Fitting an antibody to a Bacillus DUF3954 protein

The site on this Bacillus DUF3954 domain-containing protein posed a mixed chemical problem. Hydrophobic side chains lay among charged residues and loop backbone, so a binder had to cover greasy surface without leaving polar groups short of partners. Every structure and outcome here came from computational prediction, and none was measured.

The target sequence: MEVKERKTLVVGDKLMALHDEKLFDHVTKDKVYPVMKVTGTGFYIVNDNGVECFPIGVRFKIITE

The starting antibody Fv: VH: EVQLVQSGAEVKKPGESLKISCKGSGYTFTNYIIGWVRQMPGKGLEWMGDIDLDDSDTTYSEKFKVQVTISADKSISTAYLQWSSLKASDTAMYYCARGAPSSPFSYPVLYDYWGQGTLVTVSS VL: DIVMTQTPLSLSVTPGQPASISCRSSQSLLEGEGDSLLHWYLQKPGQSPQLLIYKVSNRFSGVPDRFSGSGSGTDFTLKISRVEAEDVGVYYCSQSYTYPPTFGQGTKVEIK

Predicted starting complex, target first:
Amino acid sequence: MEVKERKTLVVGDKLMALHDEKLFDHVTKDKVYPVMKVTGTGFYIVNDNGVECFPIGVRFKIITE
Amino acid sequence: EVQLVQSGAEVKKPGESLKISCKGSGYTFTNYIIGWVRQMPGKGLEWMGDIDLDDSDTTYSEKFKVQVTISADKSISTAYLQWSSLKASDTAMYYCARGAPSSPFSYPVLYDYWGQGTLVTVSS
Amino acid sequence: DIVMTQTPLSLSVTPGQPASISCRSSQSLLEGEGDSLLHWYLQKPGQSPQLLIYKVSNRFSGVPDRFSGSGSGTDFTLKISRVEAEDVGVYYCSQSYTYPPTFGQGTKVEIK
Repeated sequence: MEVKERKTLVVGDKLMALHDEKLFDHVTKDKVYPVMKVTGTGFYIVNDNGVECFPIGVRFKIITE
Repeated sequence: EVQLVQSGAEVKKPGESLKISCKGSGYTFTNYIIGWVRQMPGKGLEWMGDIDLDDSDTTYSEKFKVQVTISADKSISTAYLQWSSLKASDTAMYYCARGAPSSPFSYPVLYDYWGQGTLVTVSS
Repeated sequence: DIVMTQTPLSLSVTPGQPASISCRSSQSLLEGEGDSLLHWYLQKPGQSPQLLIYKVSNRFSGVPDRFSGSGSGTDFTLKISRVEAEDVGVYYCSQSYTYPPTFGQGTKVEIK
């Protein structure tokens, strides 16, 4: 069984959306979203609608600064 | 406006090669994943594998990993599924579907838009 | 692999009456304490599959509100409050919790 590699995230890590997402979990390109919660298989942000969600349909860049 | 347009139906003989295509439009192709799903006549849906168009990383179902090759040409927004030697049991409808990624991971994947399907018939 | 089991496999419904389809996964699809990564597709006769509902209960764009989803963990339900002629086809549940993504066997819904 092969599993794709995952990066280790912690609460407070900053993720920048690389494109808009308006079909699922509404985020805006170039906006930064702090990780609010980390689970065993995912992470949660607060989207543009103020909803804490496990975002889908959008790529993020981890901001290290 | 998001569209996935697949190449036309194919009638082939066992042992022949085949490459079918799936062209994406109306979105930024490299932001997404293209998955391939087989539907045998009268049967359900079977995931075959996918390709992440950001880095061309491919993931295959164990059932299909030695039977097909998934590839893409980013310059023309097109993904491919190909066989080097078809069998009669490859007779099926083949769908491509756009996968909604979860960056920075290519996992989990949700398919939101699907191509119209390519019917492949393999018979002597 | 996560096995997705649908019941019933076939459903014949009087027009205007409700329909209910069950989907059970062989392991939990719950992401943390919030979202189950369970989705529903409809394949109308002669067409490709189309996404209806994602993450249990969220209707995809353009999906009528007579479709609703519920459940958590391993047990999920799709309901159609009033079946219309355009709702005929095969309904599939699917999970995106882990590779490989898997589908239920399908539930054929038809009008009697």

Numbering runs sequentially along each chain. Binder residues are marked HC (heavy chain) or LC (light chain), and unmarked residues belong to the target.

In the starting model, the third heavy-chain binding loop, CDR-H3, reached Leu9 and Phe43, while HC Asp52 and HC Asp57 formed salt bridges with Arg59 and Lys4, respectively. Both chains surrounded Phe24, and the light chain also met Thr41, Tyr44 and Phe54. Each variant was built from the incumbent, the best design so far, and compared with it.

In HC R98L + LC Y54M, the old arginine had grazed Leu23, and the framework tyrosine had rested against Phe24 and Ile56. The variant ranked lower. It gave no reliable pose, so neither edit could be singled out.

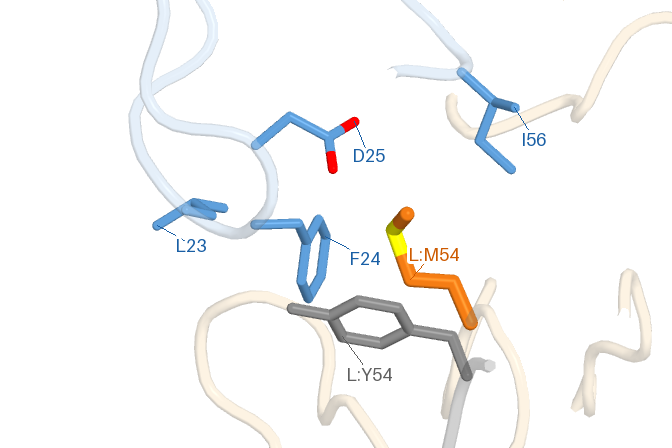
LC Y54M is shown near Phe24 and Ile56, with the old side chain gray, the new one orange and target residues blue. These views use one predicted model apiece and draw its polar contacts as dashes; the text goes by what most predictions agree on, which may be fewer bonds.

LC Y97Q replaced a CDR-L3 tyrosine that only brushed Thr41. The ranking was essentially unchanged, and the incumbent stayed. Glutamine was just as marginal a neighbor of Thr41, suggesting that the ring had contributed little.

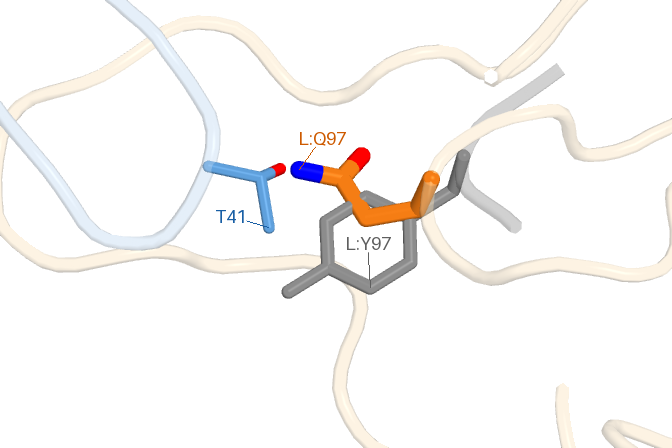
LC Y97Q is shown beside target Thr41.

HC N31H + D52N changed a CDR-H1 asparagine that touched His19 and bonded through its backbone to Arg59, along with the CDR-H2 aspartate paired with that arginine. The edits were expected to hurt badly. No dependable pose emerged, but neutralizing the aspartate would remove a salt bridge, a plausible part of the cost.

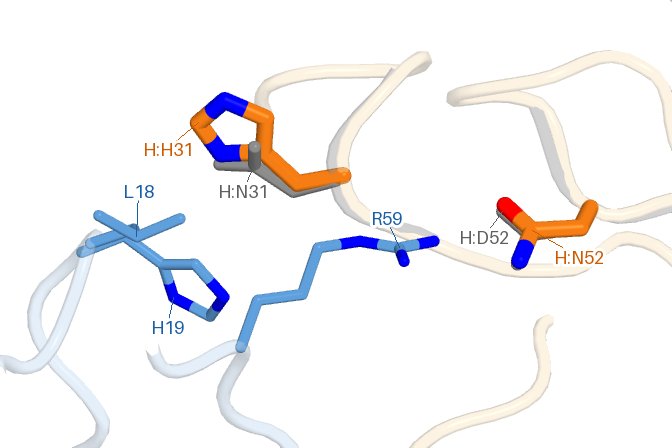
HC N31H + D52N is laid onto the earlier pose, near target His19 and Arg59.

HC Y32R + LC Y54S removed two tyrosines, the first skimming His19, Glu21, Gly57 and Arg59, the second covering Phe24 and Ile56. This variant ranked far lower. Its placement was uncertain, though a new positive charge near Arg59 may have been unwelcome.

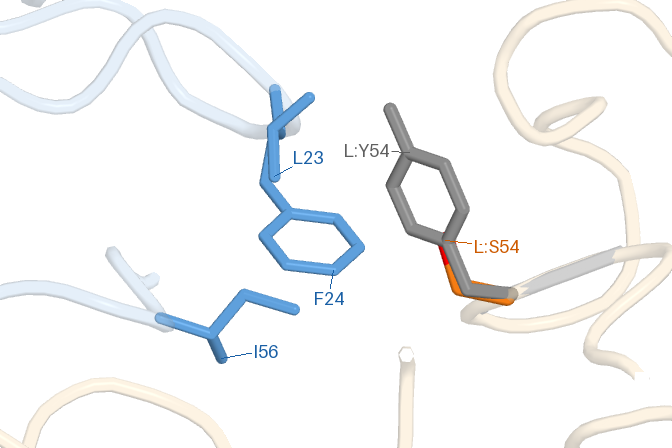
LC Y54S is laid onto the earlier pose, near target Phe24 and Ile56.

HC P101Y + Y107F + L110D altered CDR-H3. The proline had lain along Gly57 to Arg59, making backbone hydrogen bonds, the tyrosine had no consistent partner, and the leucine touched Phe24. The combination was expected to reduce affinity greatly. Without a trustworthy pose the cause stayed open, although burying a carboxylate against a phenyl ring is generally costly.

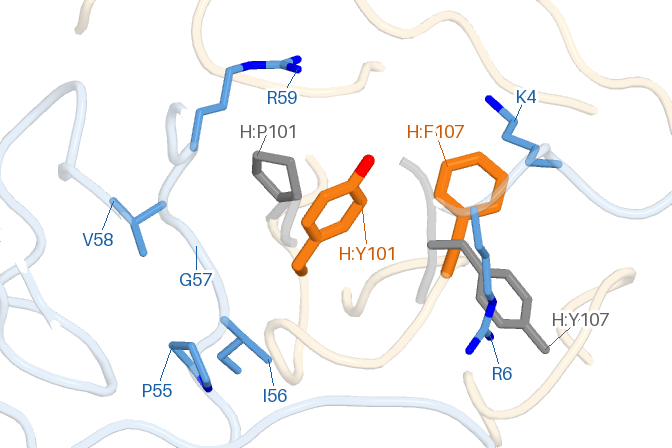
HC P101Y + Y107F is laid onto the earlier pose, near target Arg6, Gly57 and Arg59.

LC Y54V put a small branched side chain in place of the tyrosine on Phe24 and Ile56. It ranked higher and became the incumbent. Valine kept Phe24 and released Ile56. Elsewhere, HC Ala100 settled against Gly57 and Val58 as HC Pro101 lost its backbone bonds there, and HC Tyr32 bonded to His19. The smaller residue may have let the heavy chain reseat.

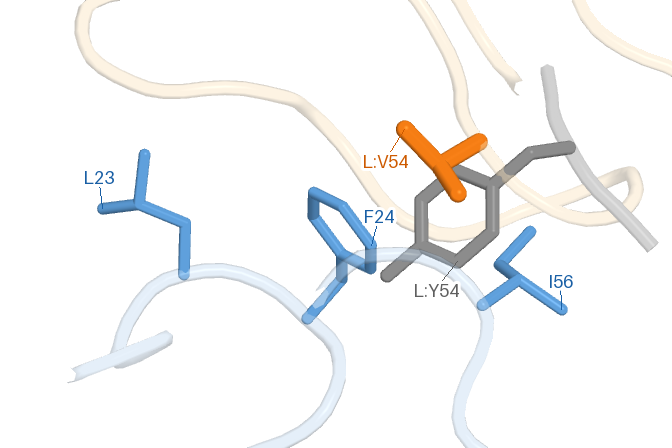
LC Y54V is shown with target Leu23, Phe24 and Ile56.

In HC D52S + F105L + Y113M, the aspartate had paired with Arg59, the phenylalanine now lay against Leu9, Gly42 and Phe43, and the tyrosine had no lasting contact. The variant fell far below the incumbent. It could not be placed confidently, but losing a salt bridge and an aromatic contact together was a likely burden.

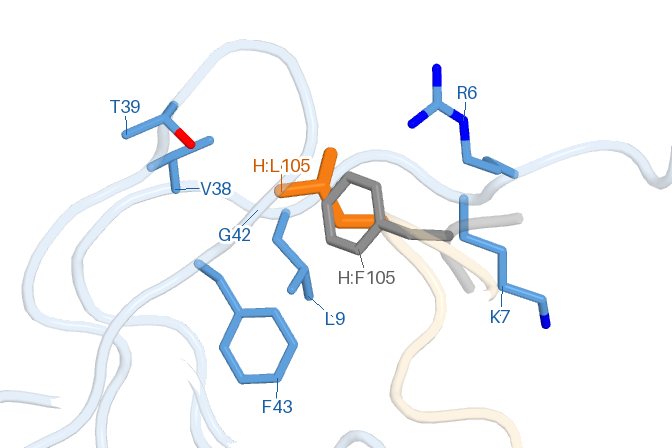
HC F105L is shown near target Leu9, Gly42 and Phe43.

HC S102D + S103V replaced neighboring CDR-H3 serines, the first against Phe54 and the second just reaching Phe43 and Arg59. The pair was expected to hurt severely. No pose was firm enough to explain why, though added charge or branching might have disturbed the loop.

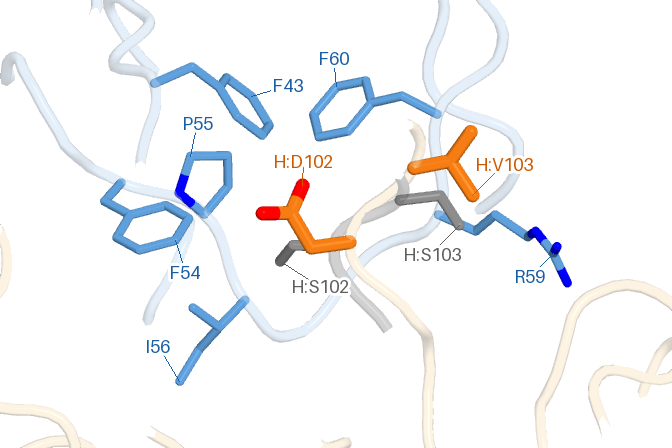
HC S102D + S103V is shown near target Phe43, Phe54 and Arg59.

LC V54F exchanged the valine on Phe24 for an aromatic ring. It ranked lower. Phenylalanine still touched Phe24, but LC Glu31 lost a hydrogen bond to Tyr44 and LC Leu37 left Ile56. Since valine had outranked both tyrosine and phenylalanine, ring bulk seemed a likelier problem than the hydroxyl.

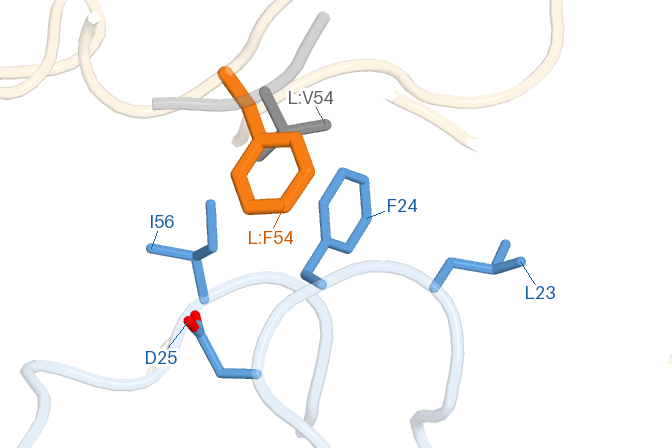
LC V54F is shown with target Phe24 and Ile56.

HC A100R + LC V54Y enlarged the alanine on Gly57 and Val58 and returned the valine on Phe24 to tyrosine. A large drop in affinity was predicted, with no reliable pose. The tyrosine undid an earlier gain, and arginine may have been too long to fit against the target loop.

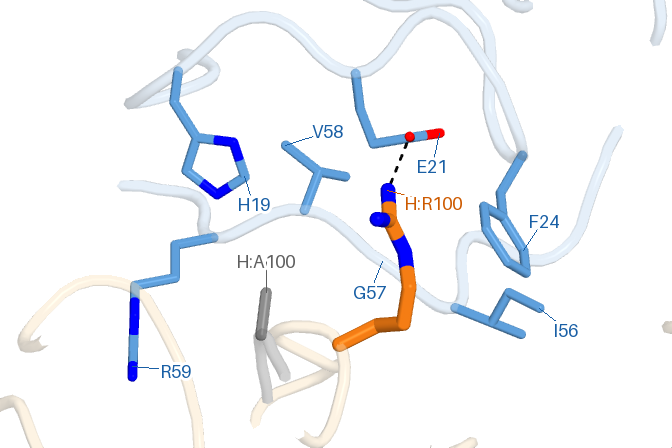
HC A100R is shown near target Gly57, Val58 and Arg59.

HC P101S + Y107N changed a proline resting on Arg59 and a tyrosine that by now hydrogen-bonded to Thr41 and touched Phe54. Together they were expected to help, and both were carried forward. Serine only grazed Arg59, asparagine kept the bond to the Thr41 backbone, and HC Phe105 reached Ile62. The loop may have gained freedom to settle, but neither edit could be credited alone.

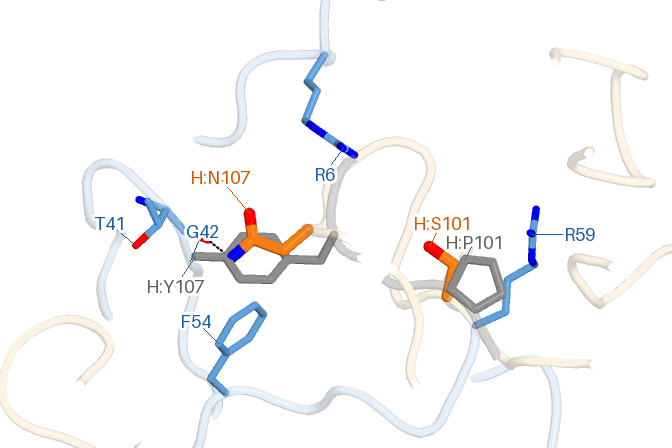
HC P101S + Y107N is shown with target Thr41, Phe54 and Arg59.

LC E31Q neutralized a CDR-L1 glutamate that hydrogen-bonded to Thr39, Thr41, Tyr44 and the Gly42 backbone. The edit was expected to reduce affinity. Glutamine kept the Thr41 bond and its own backbone bond to Tyr44 but lost the others. A carboxylate accepts hydrogen bonds on both oxygens, which probably suited this cluster of donors better than an amide.

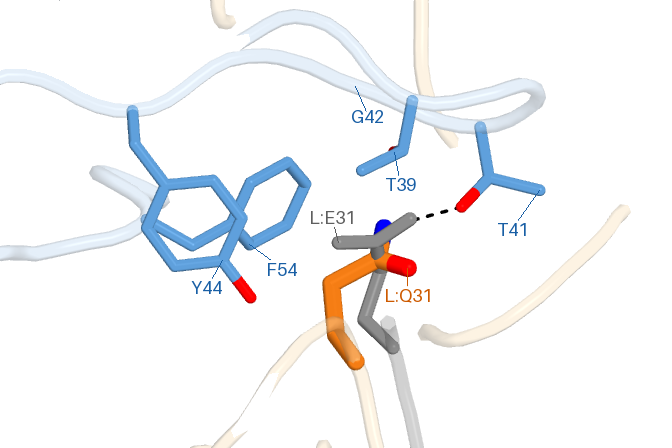
LC E31Q is shown among target Thr39, Thr41, Gly42 and Tyr44.

HC Y32T + HC S103W + LC E31L replaced the tyrosine on His19, a serine at the edge of Arg59, and the same glutamate. The variant ranked much lower, and its pose shifted. Threonine left His19, tryptophan lay against Arg6 and Arg59, and leucine could not bond to the target threonines. The new packing apparently failed to repay those losses.

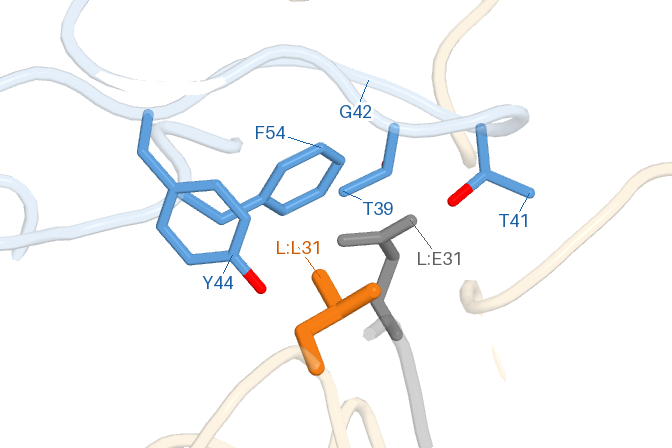
LC E31L is shown near target Thr39, Thr41, Tyr44 and Phe54.

In HC F105Y + LC D35E + LC Y99F, the phenylalanine had touched Lys7, Leu9 and Ile62, the CDR-L1 aspartate had brushed Cys53 and Phe54, and the CDR-L3 tyrosine had no stable partner. The set was expected to enhance affinity and became the incumbent. HC Tyr105 added Leu15, Phe43 and a bond from its backbone to Arg6. LC Glu35 bonded to the Phe54 backbone and, through its own backbone, to Tyr44, while LC Phe99 skimmed Glu2 and Val3. Fuller packing and glutamate's longer reach were both plausible contributors.

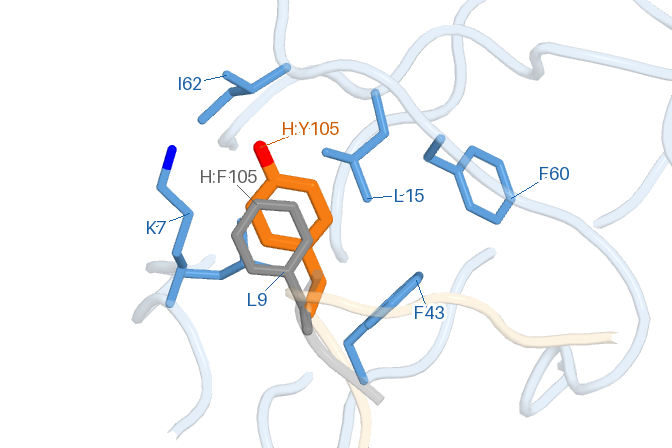
HC F105Y is shown among target Leu9, Leu15, Phe43 and Ile62.

HC S101D altered a serine that now made a backbone-to-backbone hydrogen bond with Arg59. It ranked far lower. Aspartate lost that bond and hardly met Val58 or Arg59, while HC Ser102 lost contacts with Pro55 and Phe60. No salt bridge to the arginine appeared, so backbone fit probably mattered more here than opposite charge.

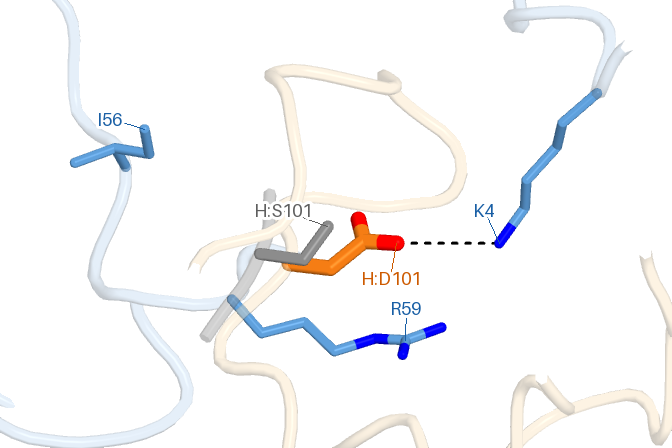
HC S101D is shown with target Lys4, Ile56 and Arg59.

HC S101P + LC E31Y replaced that serine and the glutamate bonded to Thr39 and Thr41. These edits were expected to hurt greatly. In a shifted pose, proline touched His19 and Gly57 to Arg59 without the backbone bond, and tyrosine merely leaned on Tyr44. Trading hydrogen bonds for packing at either position could have been responsible.

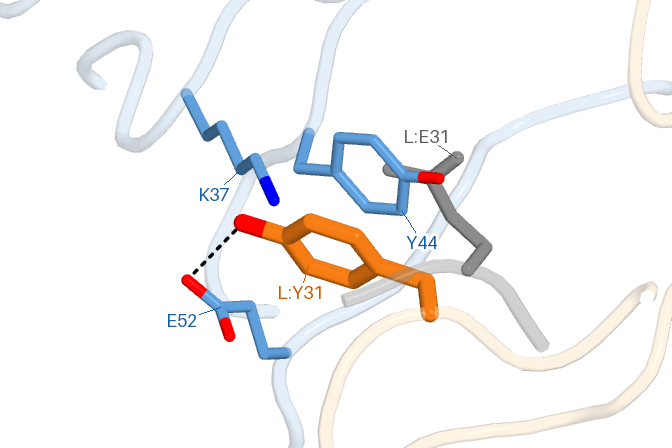
LC E31Y is shown near target Lys37, Tyr44 and Glu52, with the old binder laid onto the new pose.

HC Y105F + N107Y restored two starting residues, replacing the tyrosine in the Leu9 and Phe43 patch and an asparagine whose backbone paired with that of Thr41. The variant ranked lower. Phenylalanine still packed broadly, but HC Tyr107 met Arg6 instead of Thr41, and HC Ser101 lost its bond to Arg59. Disturbed backbone pairing seemed the likelier cost, although the edits were not separated.

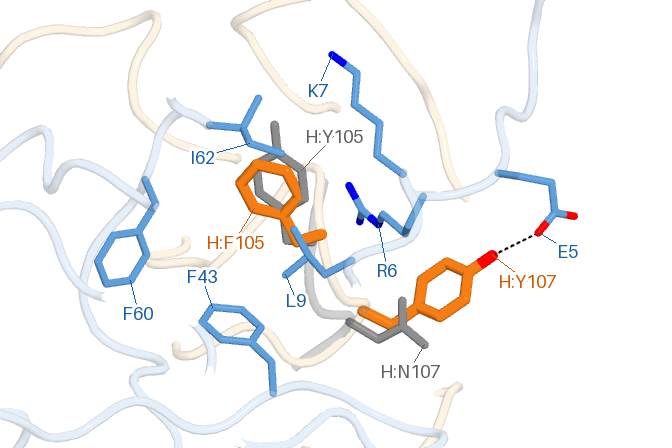
HC Y105F + N107Y is shown near target Arg6, Leu9, Phe43 and Ile62.

HC Y32N shortened the CDR-H1 tyrosine lying against His19. It was expected to reduce affinity. Asparagine found no steady partner, and the pose shifted. HC Asp54 gained a salt bridge with Arg59, but HC Asn31 and HC Ser101 lost their backbone bonds to it, suggesting that the ring had helped position the heavy chain.

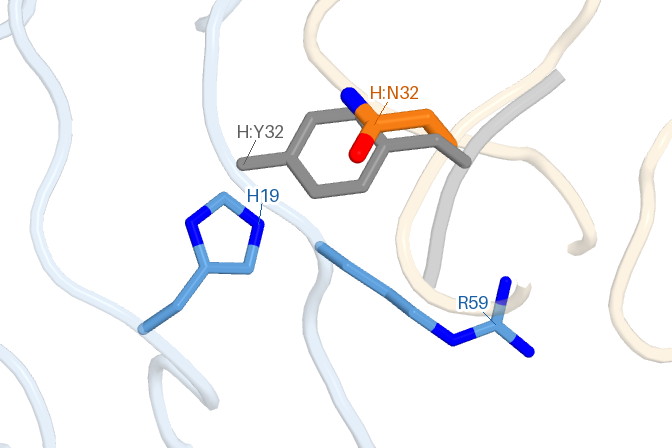
HC Y32N is shown with target His19 and Arg59.

The best design overall carried HC P101S + F105Y + Y107N and LC D35E + Y54V + Y99F. It ranked far higher than the start, and its interface was predicted with confidence.

The final sequence: VH: EVQLVQSGAEVKKPGESLKISCKGSGYTFTNYIIGWVRQMPGKGLEWMGDIDLDDSDTTYSEKFKVQVTISADKSISTAYLQWSSLKASDTAMYYCARGASSSPYSNPVLYDYWGQGTLVTVSS VL: DIVMTQTPLSLSVTPGQPASISCRSSQSLLEGEGESLLHWYLQKPGQSPQLLIVKVSNRFSGVPDRFSGSGSGTDFTLKISRVEAEDVGVYYCSQSYTFPPTFGQGTKVEIK

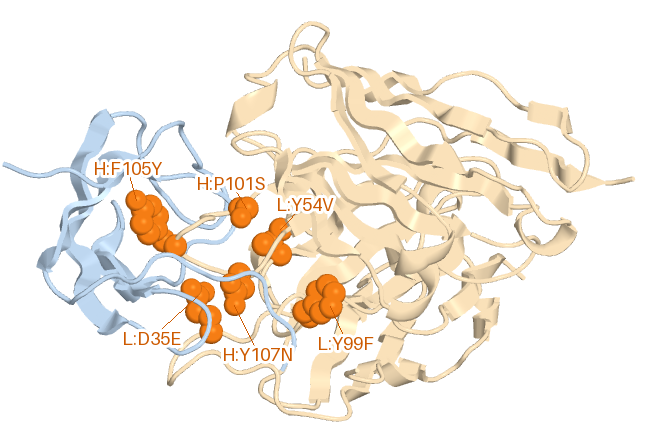
The final complex is shown with the target pale blue, the binder pale orange and side chains that differ from the start as orange spheres.

The predictions favored hydrophobic cover held in place by hydrogen bonds. An aromatic residue at HC 105 filled the patch around Leu9, Leu15, Phe43 and Ile62, while HC Leu110, LC Val54 and LC Phe60 surrounded Phe24. Single edits gave the clearest preferences: a compact hydrophobic residue at LC 54, a carboxylate at LC 31 for Thr39 and Thr41, tyrosine at HC 32 against His19, and serine over aspartate at HC 101 beside Arg59.

Modelled contacts and combined edits gave softer support to acids at HC 52 and HC 57 facing the basic pair Lys4 and Arg59, glutamate at LC 35, asparagine at HC 107, and small neutral residues at HC 100 and HC 102. The predictions argued against a bulky ring at LC 54, removing the charge at LC 31, and adding charge or bulk where CDR-H3 ran close to the target backbone.